Biochemist: What is the target, and what does the binder face on it?

Structural biologist: It is an immunoglobulin-like C2-type domain of human leukocyte immunoglobulin-like receptor subfamily B member 2, an inhibitory receptor of myeloid cells. The site centres on the target strand L3 to T8, which is largely apolar. Around it lie I44, C56, L57 and N58, the aromatic residues Y87, Y89, Y95 and W97, and loops carrying E48, E52, H53 and P54.

Biochemist: These are the two starting sequences.
Target: DPLVLVMTGAYPKPTLSAQPSPVVTSGGRVTLQCESQVAFGGFILCKEGEDEHPQCLNSQPHARGSSRAIFSVGPVSPNRRWSHRCYGYDLNSPYVWSSPSDLLELLVPGVSKKPSLSV
Starting binder: PSFLEFLKKLGPPGIIEVVKDEDGHEALVIKDPTKEEREKIEKAIEKAKKEAKNPIDLAIRIVEAAKEILSQ

Computed backbone of the complex, before any changes:
Amino acid sequence: DPLVLVMTGAYPKPTLSAQPSPVVTSGGRVTLQCESQVAFGGFILCKEGEDEHPQCLNSQPHARGSSRAIFSVGPVSPNRRWSHRCYGYDLNSPYVWSSPSDLLELLVPGVSKKPSLSV
Amino acid sequence: PSFLEFLKKLGPPGIIEVVKDEDGHEALVIKDPTKEEREKIEKAIEKAKKEAKNPIDLAIRIVEAAKEILSQ
């Protein structure tokens, strides 16, 4: 018999969005909202990309469940990829997660020291 | 990479696998643990549940414990 360590996909994927906008000025912060039809005891936000280790944050646990969680991300920089997914999980089975949300990419325009103008 | 792909890379190669069922669930599994390995890993999972600060930490602790036990 196989031994299950961690499972994803047990629940419908949440929706991940940026507030007010996925465009974030370098050095700025953005609020990401993870929202689901399912009331989860917790939500997880993971930064994915080319880096060797994903960085993940956990929402505050909610014993009765919540349909959404809010995460503060930043400060951002243009030298990195800022791509995120979120998951929901039940407090009784924290090794069983929802399907991952669609990937949310933040757009971080560089802080230009010299304007580049072509005309 | 995804968090699940990251966890797989933390584990012993060729022993920890990602499987997908017919309903689209994905799981990180050890396919054929010995009875002794299963008992040791299950005990380590219970310890991790008590010590982990959050589900992310829990998942990492579980995979690292399995790696240690299976690499003996």

Structural biologist: The binder is a 72-residue minibinder. Its strand 2 pairs with the target strand through backbone hydrogen bonds, and its helices cover the surroundings. Everything we discuss, poses and outcomes alike, is computed from a model's score for the interface; nothing here is a laboratory measurement.

Biochemist: Start with I30R, in the middle of binder strand 2.

Structural biologist: This substitution is predicted to be strongly deleterious, so the template stays. I30 lies against target L3 and L5 and pairs with L3 through its backbone. With R30, the model no longer places the binder confidently. A likely reason is that a charged side chain is poorly suited to an apolar patch.

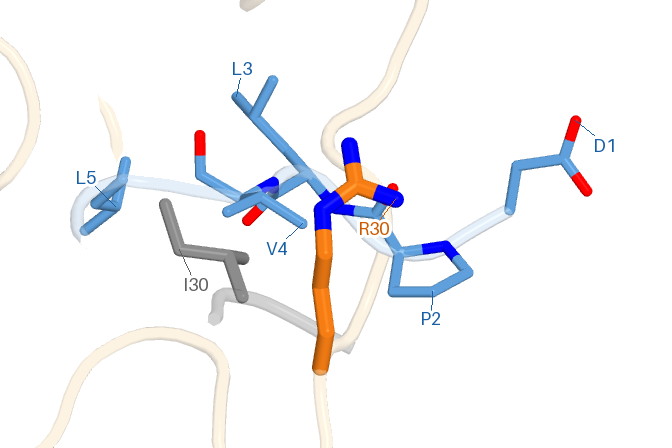
I30R laid onto the earlier design's pose beside target residues D1 to L5, with the old side chain gray, the new one orange and the target blue. Throughout, dashed lines are the polar contacts of just the one model drawn; the text goes by what most predictions agree on, which may be fewer bonds.

Biochemist: Next, L28K/I41L, one substitution in strand 2 and one in helix 2.

Structural biologist: Predicted affinity drops sharply, and the template is kept. L28 pairs with target L5 and V6 through its backbone, while I41 touches L3. Neither contact survives in a trustworthy pose. The lysine's charge near apolar residues may be to blame, but the pair doesn't separate its effect from that of I41L.

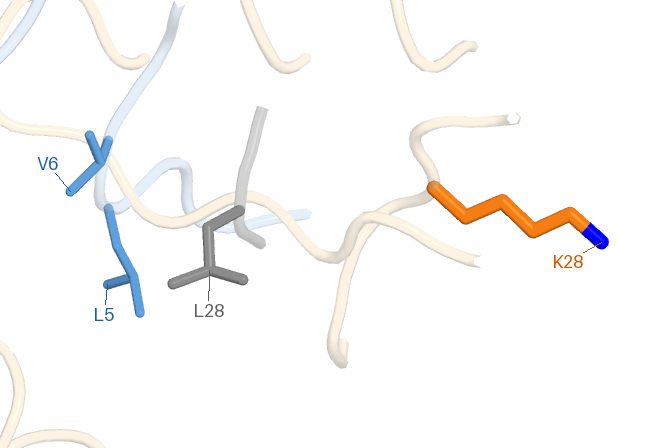
L28K laid onto the earlier design's pose, with target residues L5 and V6.

Biochemist: And L28M, alone at that strand position?

Structural biologist: It is expected to hurt, though less severely, and the template is unchanged. M28 keeps the backbone hydrogen bonds to L5 and V6, and its side chain even gains contact with L5. The contacts therefore don't explain the loss.

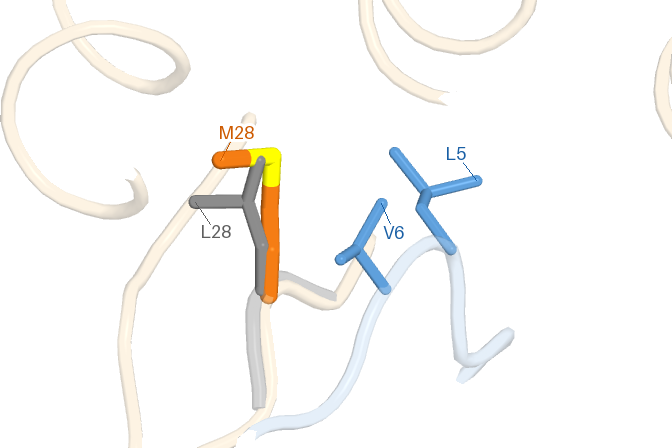
L28M beside target residues L5 and V6.

Biochemist: Then K31S, in the loop just after strand 2.

Structural biologist: This one is predicted to be neutral, and the template stays as it is. K31 only grazes target D1 and P2, and so does S31. With so little contact at stake, the side chain probably matters little here.

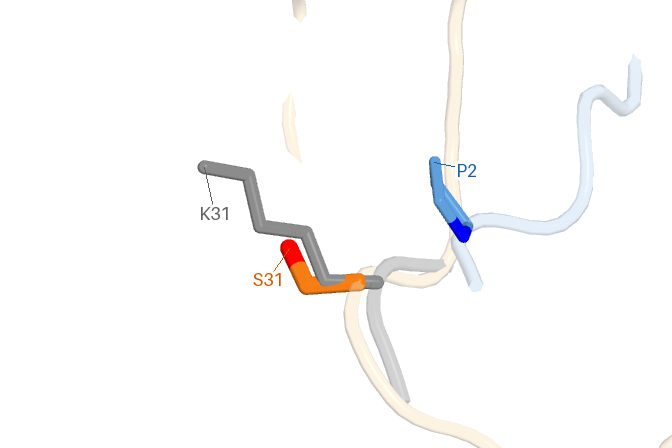
K31S near target residue P2.

Biochemist: What of V29Y/P33W, in strand 2 and the loop that follows?

Structural biologist: The pair is predicted to be very harmful; the template is retained. Y29 still touches P2 and V4, as V29 does. W33 adds contact with D1, including a hydrogen bond to its backbone, where P33 merely skims D1 and L3. On contacts alone this looks no worse, so the cause is unexplained, and neither substitution can be singled out.

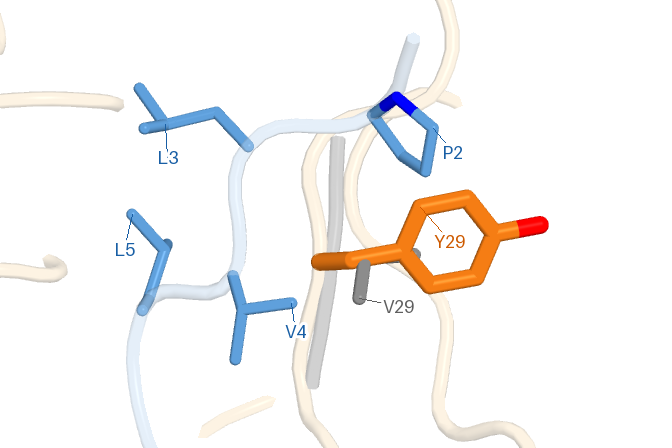
V29Y with target residues P2, L3, V4 and L5.

Biochemist: Move to helix 1, with L7F.

Structural biologist: Predicted affinity decreases, so the template holds. L7 rests on target V6, but F7 leaves it and lightly meets P54 instead. Neighbours shift too: F6 reaches E52, and I56 trades L57 for W97. The larger aromatic ring perhaps fits less well at this spot.

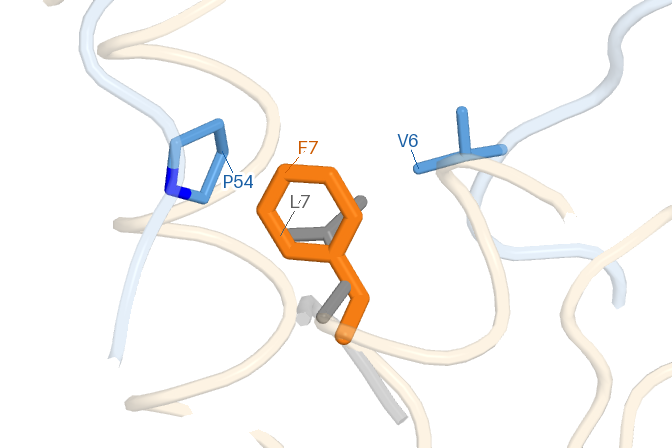
L7F with target residues V6 and P54.

Biochemist: R38K/I56L comes next, in helices 2 and 3.

Structural biologist: It is predicted to be deleterious, and the template doesn't change. R38 makes a hydrogen bond to the backbone of D1; K38 touches L3 instead. I56 covers I44, C56 and L57, whereas L56 keeps only C56. Contacts from F3 to C56 and from K49 to Y95 also go. The thinner apolar coverage could contribute, but the two substitutions aren't separated.

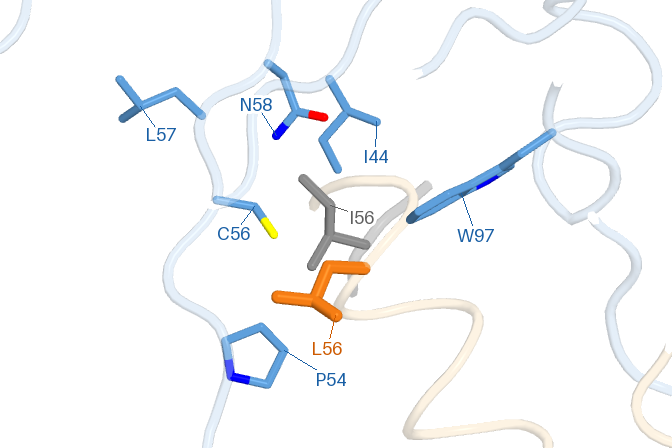
I56L among target residues I44, P54, C56, L57, N58 and W97.

Biochemist: F6Y, back in helix 1?

Structural biologist: No real change is predicted, and the template remains. Both F6 and Y6 sit against target H53 and P54. The ring is preserved, which probably explains why the added hydroxyl is tolerated.

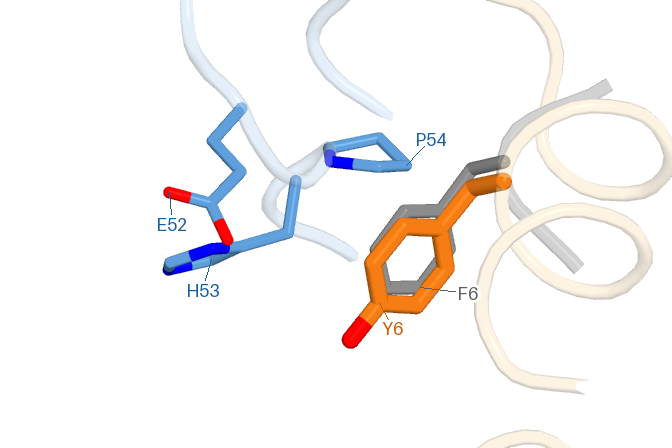
F6Y with target residues E52, H53 and P54.

Biochemist: The same exchange one turn earlier, F3Y?

Structural biologist: Also predicted to be harmless, but with no gain to carry forward. F3 contacts C56 and W97; Y3 keeps both and adds P54. Again an aromatic ring is retained, and the extra contact brings no clear predicted benefit.

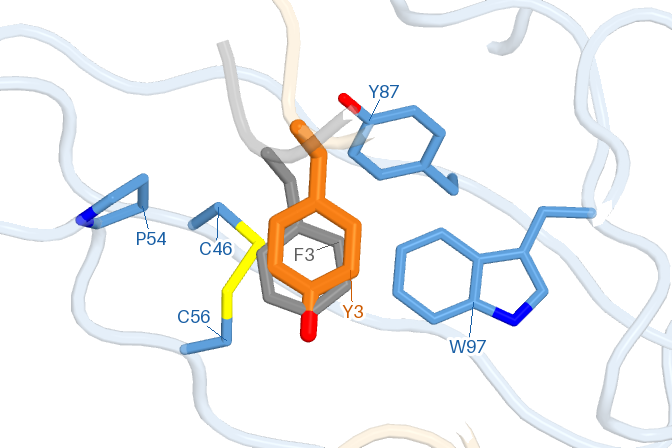
F3Y among target residues C46, P54, C56, Y87 and W97.

Biochemist: Now S2V/A27L, at the start of helix 1 and in strand 2.

Structural biologist: This variant is predicted to be beneficial and becomes the new template. S2 has only slight contact with E48, while V2 settles against E48 and P54. A27 brushes V4, V6 and M7; L27 makes firm contact with M7. Nearby, L28 now also uses its side chain on L5 and V6, and R38 hydrogen-bonds to the backbone of P2. Larger apolar side chains plausibly help here, though the shares of V2 and L27 are unknown.

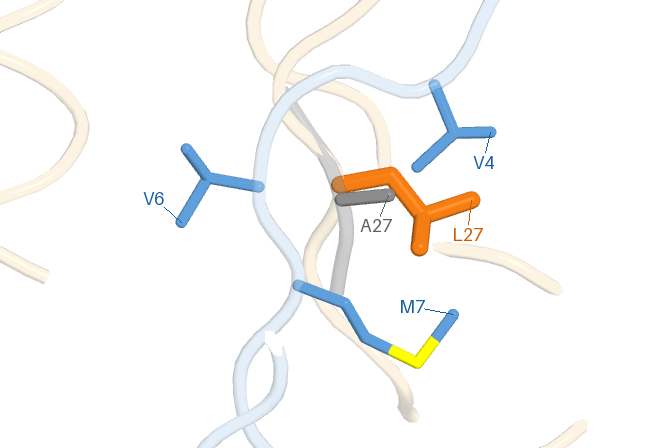
A27L with target residues V4, V6 and M7.

Biochemist: On that template, L28S/P55L, in strand 2 and at the start of helix 3.

Structural biologist: A large loss is predicted, and the S2V/A27L template stands. L28 has its backbone pairing and side-chain contacts with L5 and V6; P55 touches I44, N58, Y89, P94 and W97. The model gives no reliable placement for the variant. Serine is small and polar, a likely handicap on this apolar strand, but P55L may share the blame.

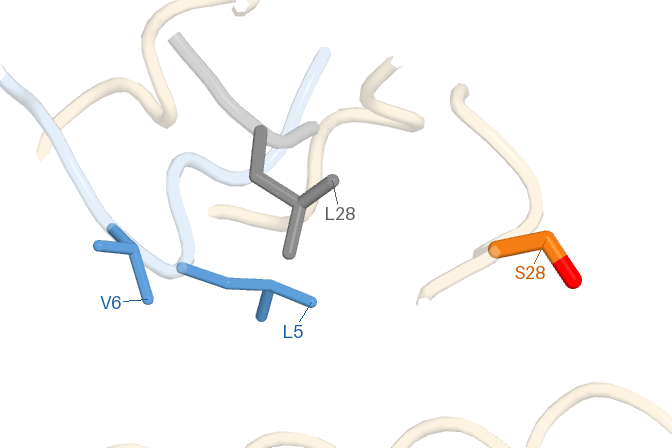
L28S laid onto the earlier design's pose, with target residues L5 and V6.

Biochemist: Then L58Y/A59V, neighbours in helix 3.

Structural biologist: The pair is expected to hurt, so the template is kept. Y58 holds on to P94 and Y95, and V59 gains V6, which A59 only skirts. Meanwhile L7 loses V6 and P55 loses W97. Extra bulk may disturb the surrounding fit, but this variant can't say which residue is responsible.

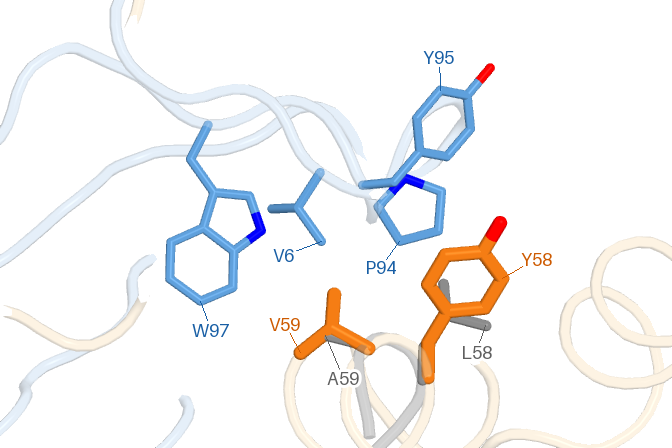
L58Y and A59V with target residues V6, P94, Y95 and W97.

Biochemist: L28F/I62V, in strand 2 and helix 3?

Structural biologist: It is predicted to be strongly harmful, leaving the template in place. F28 keeps the backbone hydrogen bonds and the V6 contact but loses L5 from its side chain; V62 still touches L5. F3 gains P54, yet L4 and L7 both lose V6, and L58 loses Y95. The bulkier ring at 28 may crowd its neighbours, though I62V could also contribute.

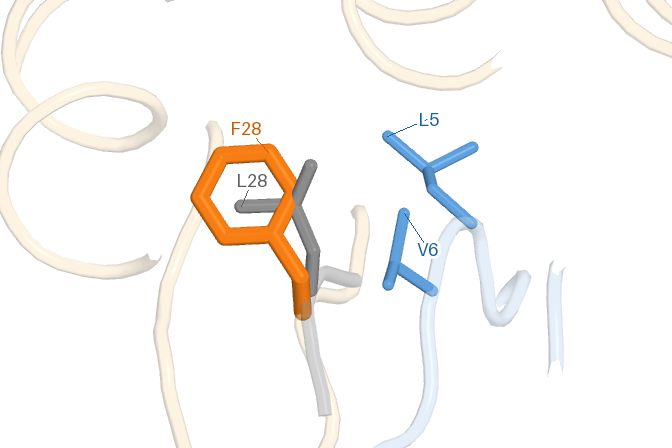
L28F with target residues L5 and V6.

Biochemist: P1Y, at the very first residue.

Structural biologist: Predicted affinity goes down, and the template is unaltered. P1 lies loosely near target T8 and Y87, while Y1 turns to P100. The bulkier residue seems to prefer a different neighbour, perhaps a less useful one.

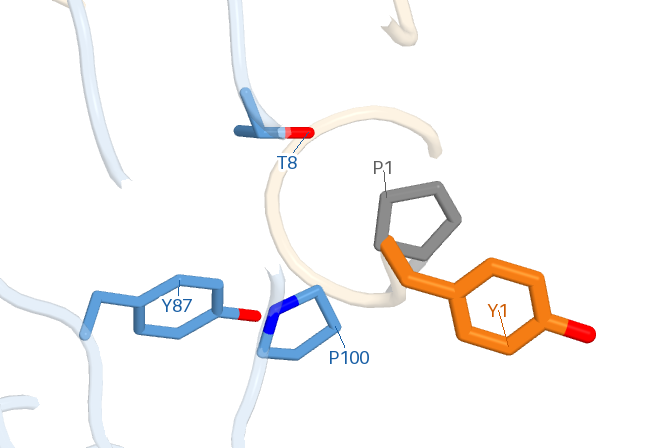
P1Y with target residues T8, Y87 and P100.

Biochemist: P33M, in the loop after strand 2, this time alone.

Structural biologist: The prediction is neutral, so nothing is carried forward. P33 has faint contact with D1 and L3; M33 meets L3 more firmly. P1 also gains T8 and Y87, but I30 loses L3 and R38 loses its hydrogen bond to P2's backbone. These gains and losses may offset one another.

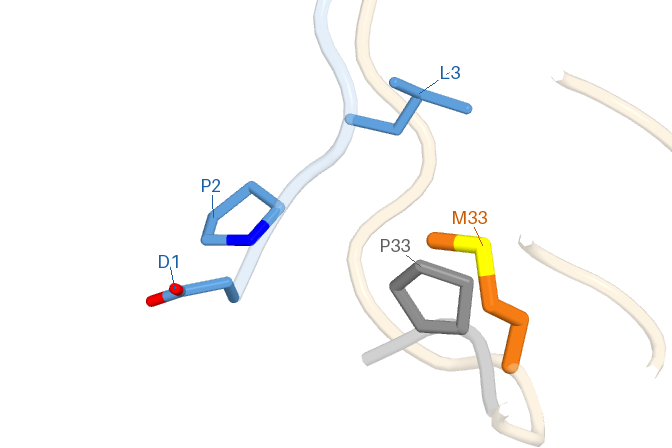
P33M with target residues D1, P2 and L3.

Biochemist: L58Y by itself?

Structural biologist: It is predicted to be harmful even without A59V, and the template stays. L58 touches P94 and Y95; Y58 retains only Y95, and L7 loses V6. The larger, more polar tyrosine probably suits this apolar contact less well than leucine.

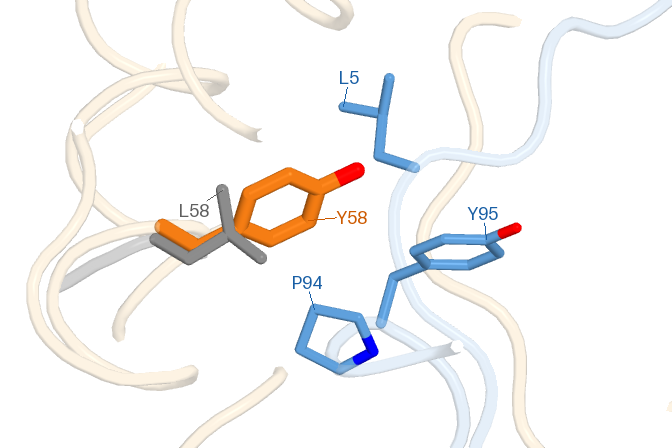
L58Y with target residues L5, P94 and Y95.

Biochemist: Further along helix 3, I62F.

Structural biologist: This substitution is predicted to be helpful, and it joins S2V/A27L in the new template. I62 contacts L5, while F62 reaches both L5 and Y95. L7 loses V6, but the larger aromatic surface beside Y95 likely compensates.

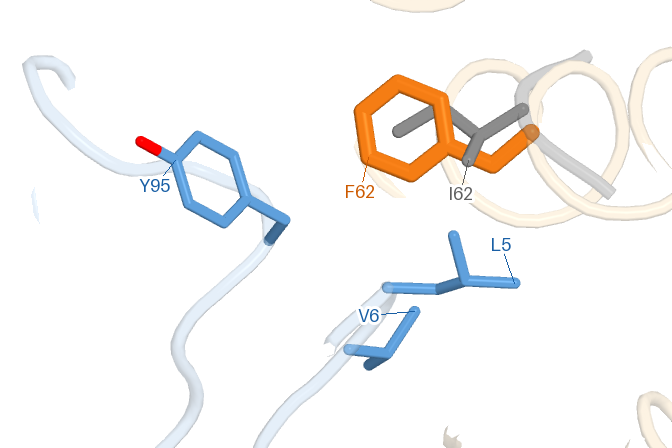
I62F with target residues L5, V6 and Y95.

Biochemist: With F62 in place, L4V in helix 1.

Structural biologist: That is expected to hurt, so the template keeps L4. L4 covers V6 and T8, whereas V4 has only a weak contact with T8. The shorter side chain probably leaves V6 less covered.

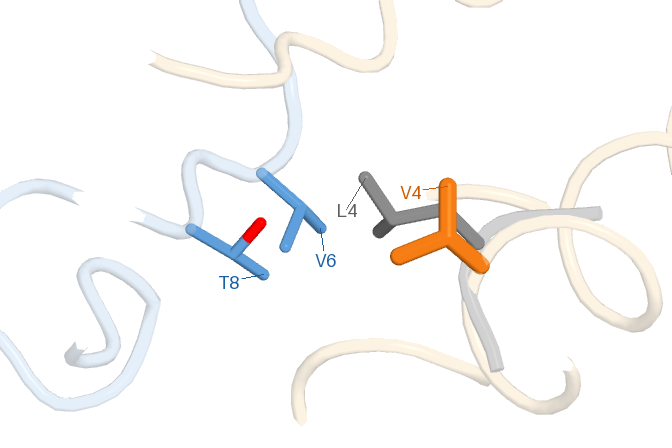
L4V with target residues V6 and T8.

Biochemist: Last, P33M/N54D, in two separate loops.

Structural biologist: Predicted affinity increases, and both substitutions enter the template. M33 still only skims D1 and L3, and D54 keeps N54's contact with N58. Elsewhere, L27 gains V4. The contacts offer little explanation. P33M alone is neutral on an earlier template, which hints at N54D or a combined effect, but N54D isn't tested alone.

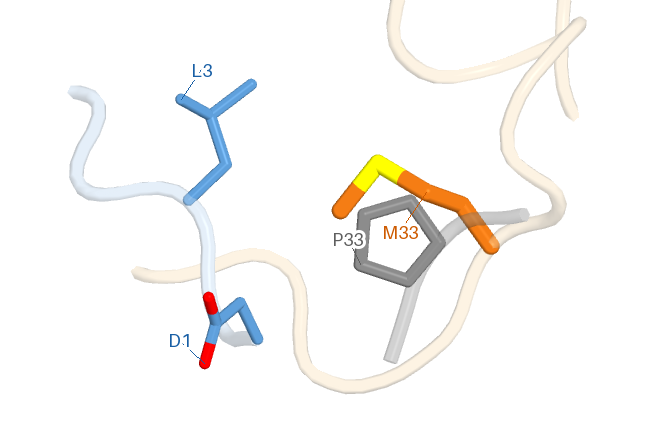
P33M with target residues D1 and L3.

Biochemist: So which design is best overall?

Structural biologist: The last template, with S2V, A27L, I62F, P33M and N54D, is the overall best, and its predicted gain over the start is large.
Final binder: PVFLEFLKKLGPPGIIEVVKDEDGHELLVIKDMTKEEREKIEKAIEKAKKEAKDPIDLAIRFVEAAKEILSQ

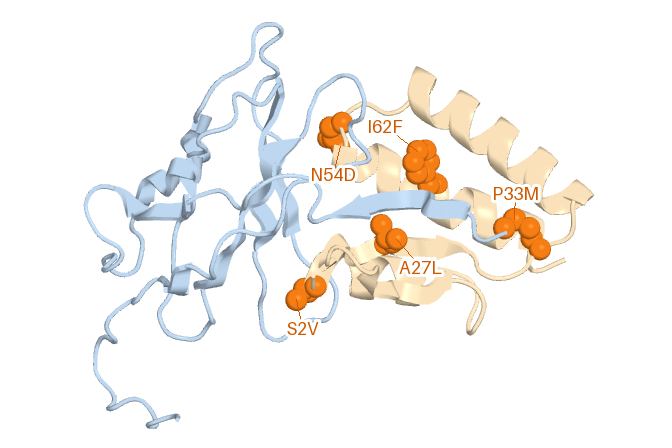
The whole final complex, with the target pale blue, the binder pale orange and the side chains that differ from the start shown as orange spheres.

Biochemist: What does this target want from a binder?

Structural biologist: The predictions favor an apolar strand 2 paired with the target's L3 to T8. Isoleucine at 30 is preferred to arginine, and leucine at 28 to methionine; lysine, serine and phenylalanine at 28 also fare badly, but only in pairs. Leucine at 27 arrives together with valine at 2, so their credit is shared.

In helix 1, L4 covers V6 and T8 better than valine does. Positions 3 and 6 want an aromatic ring, and either phenylalanine or tyrosine serves. Leucine is preferred to phenylalanine at 7, although its V6 contact is absent from the final design, so that contact alone isn't essential.

In helix 3, P55 and I56 cover the pocket around I44, C56 and N58, and are best left alone, though their replacements are tested only in pairs. L58 should stay leucine, while 62 gains from phenylalanine beside L5 and Y95.

Loop positions 31 and 33 tolerate some change, and aspartate at 54 is promising but unproven alone. Above all, avoid charge in the middle of the strand, and don't assume that added bulk or added contacts improve predicted binding.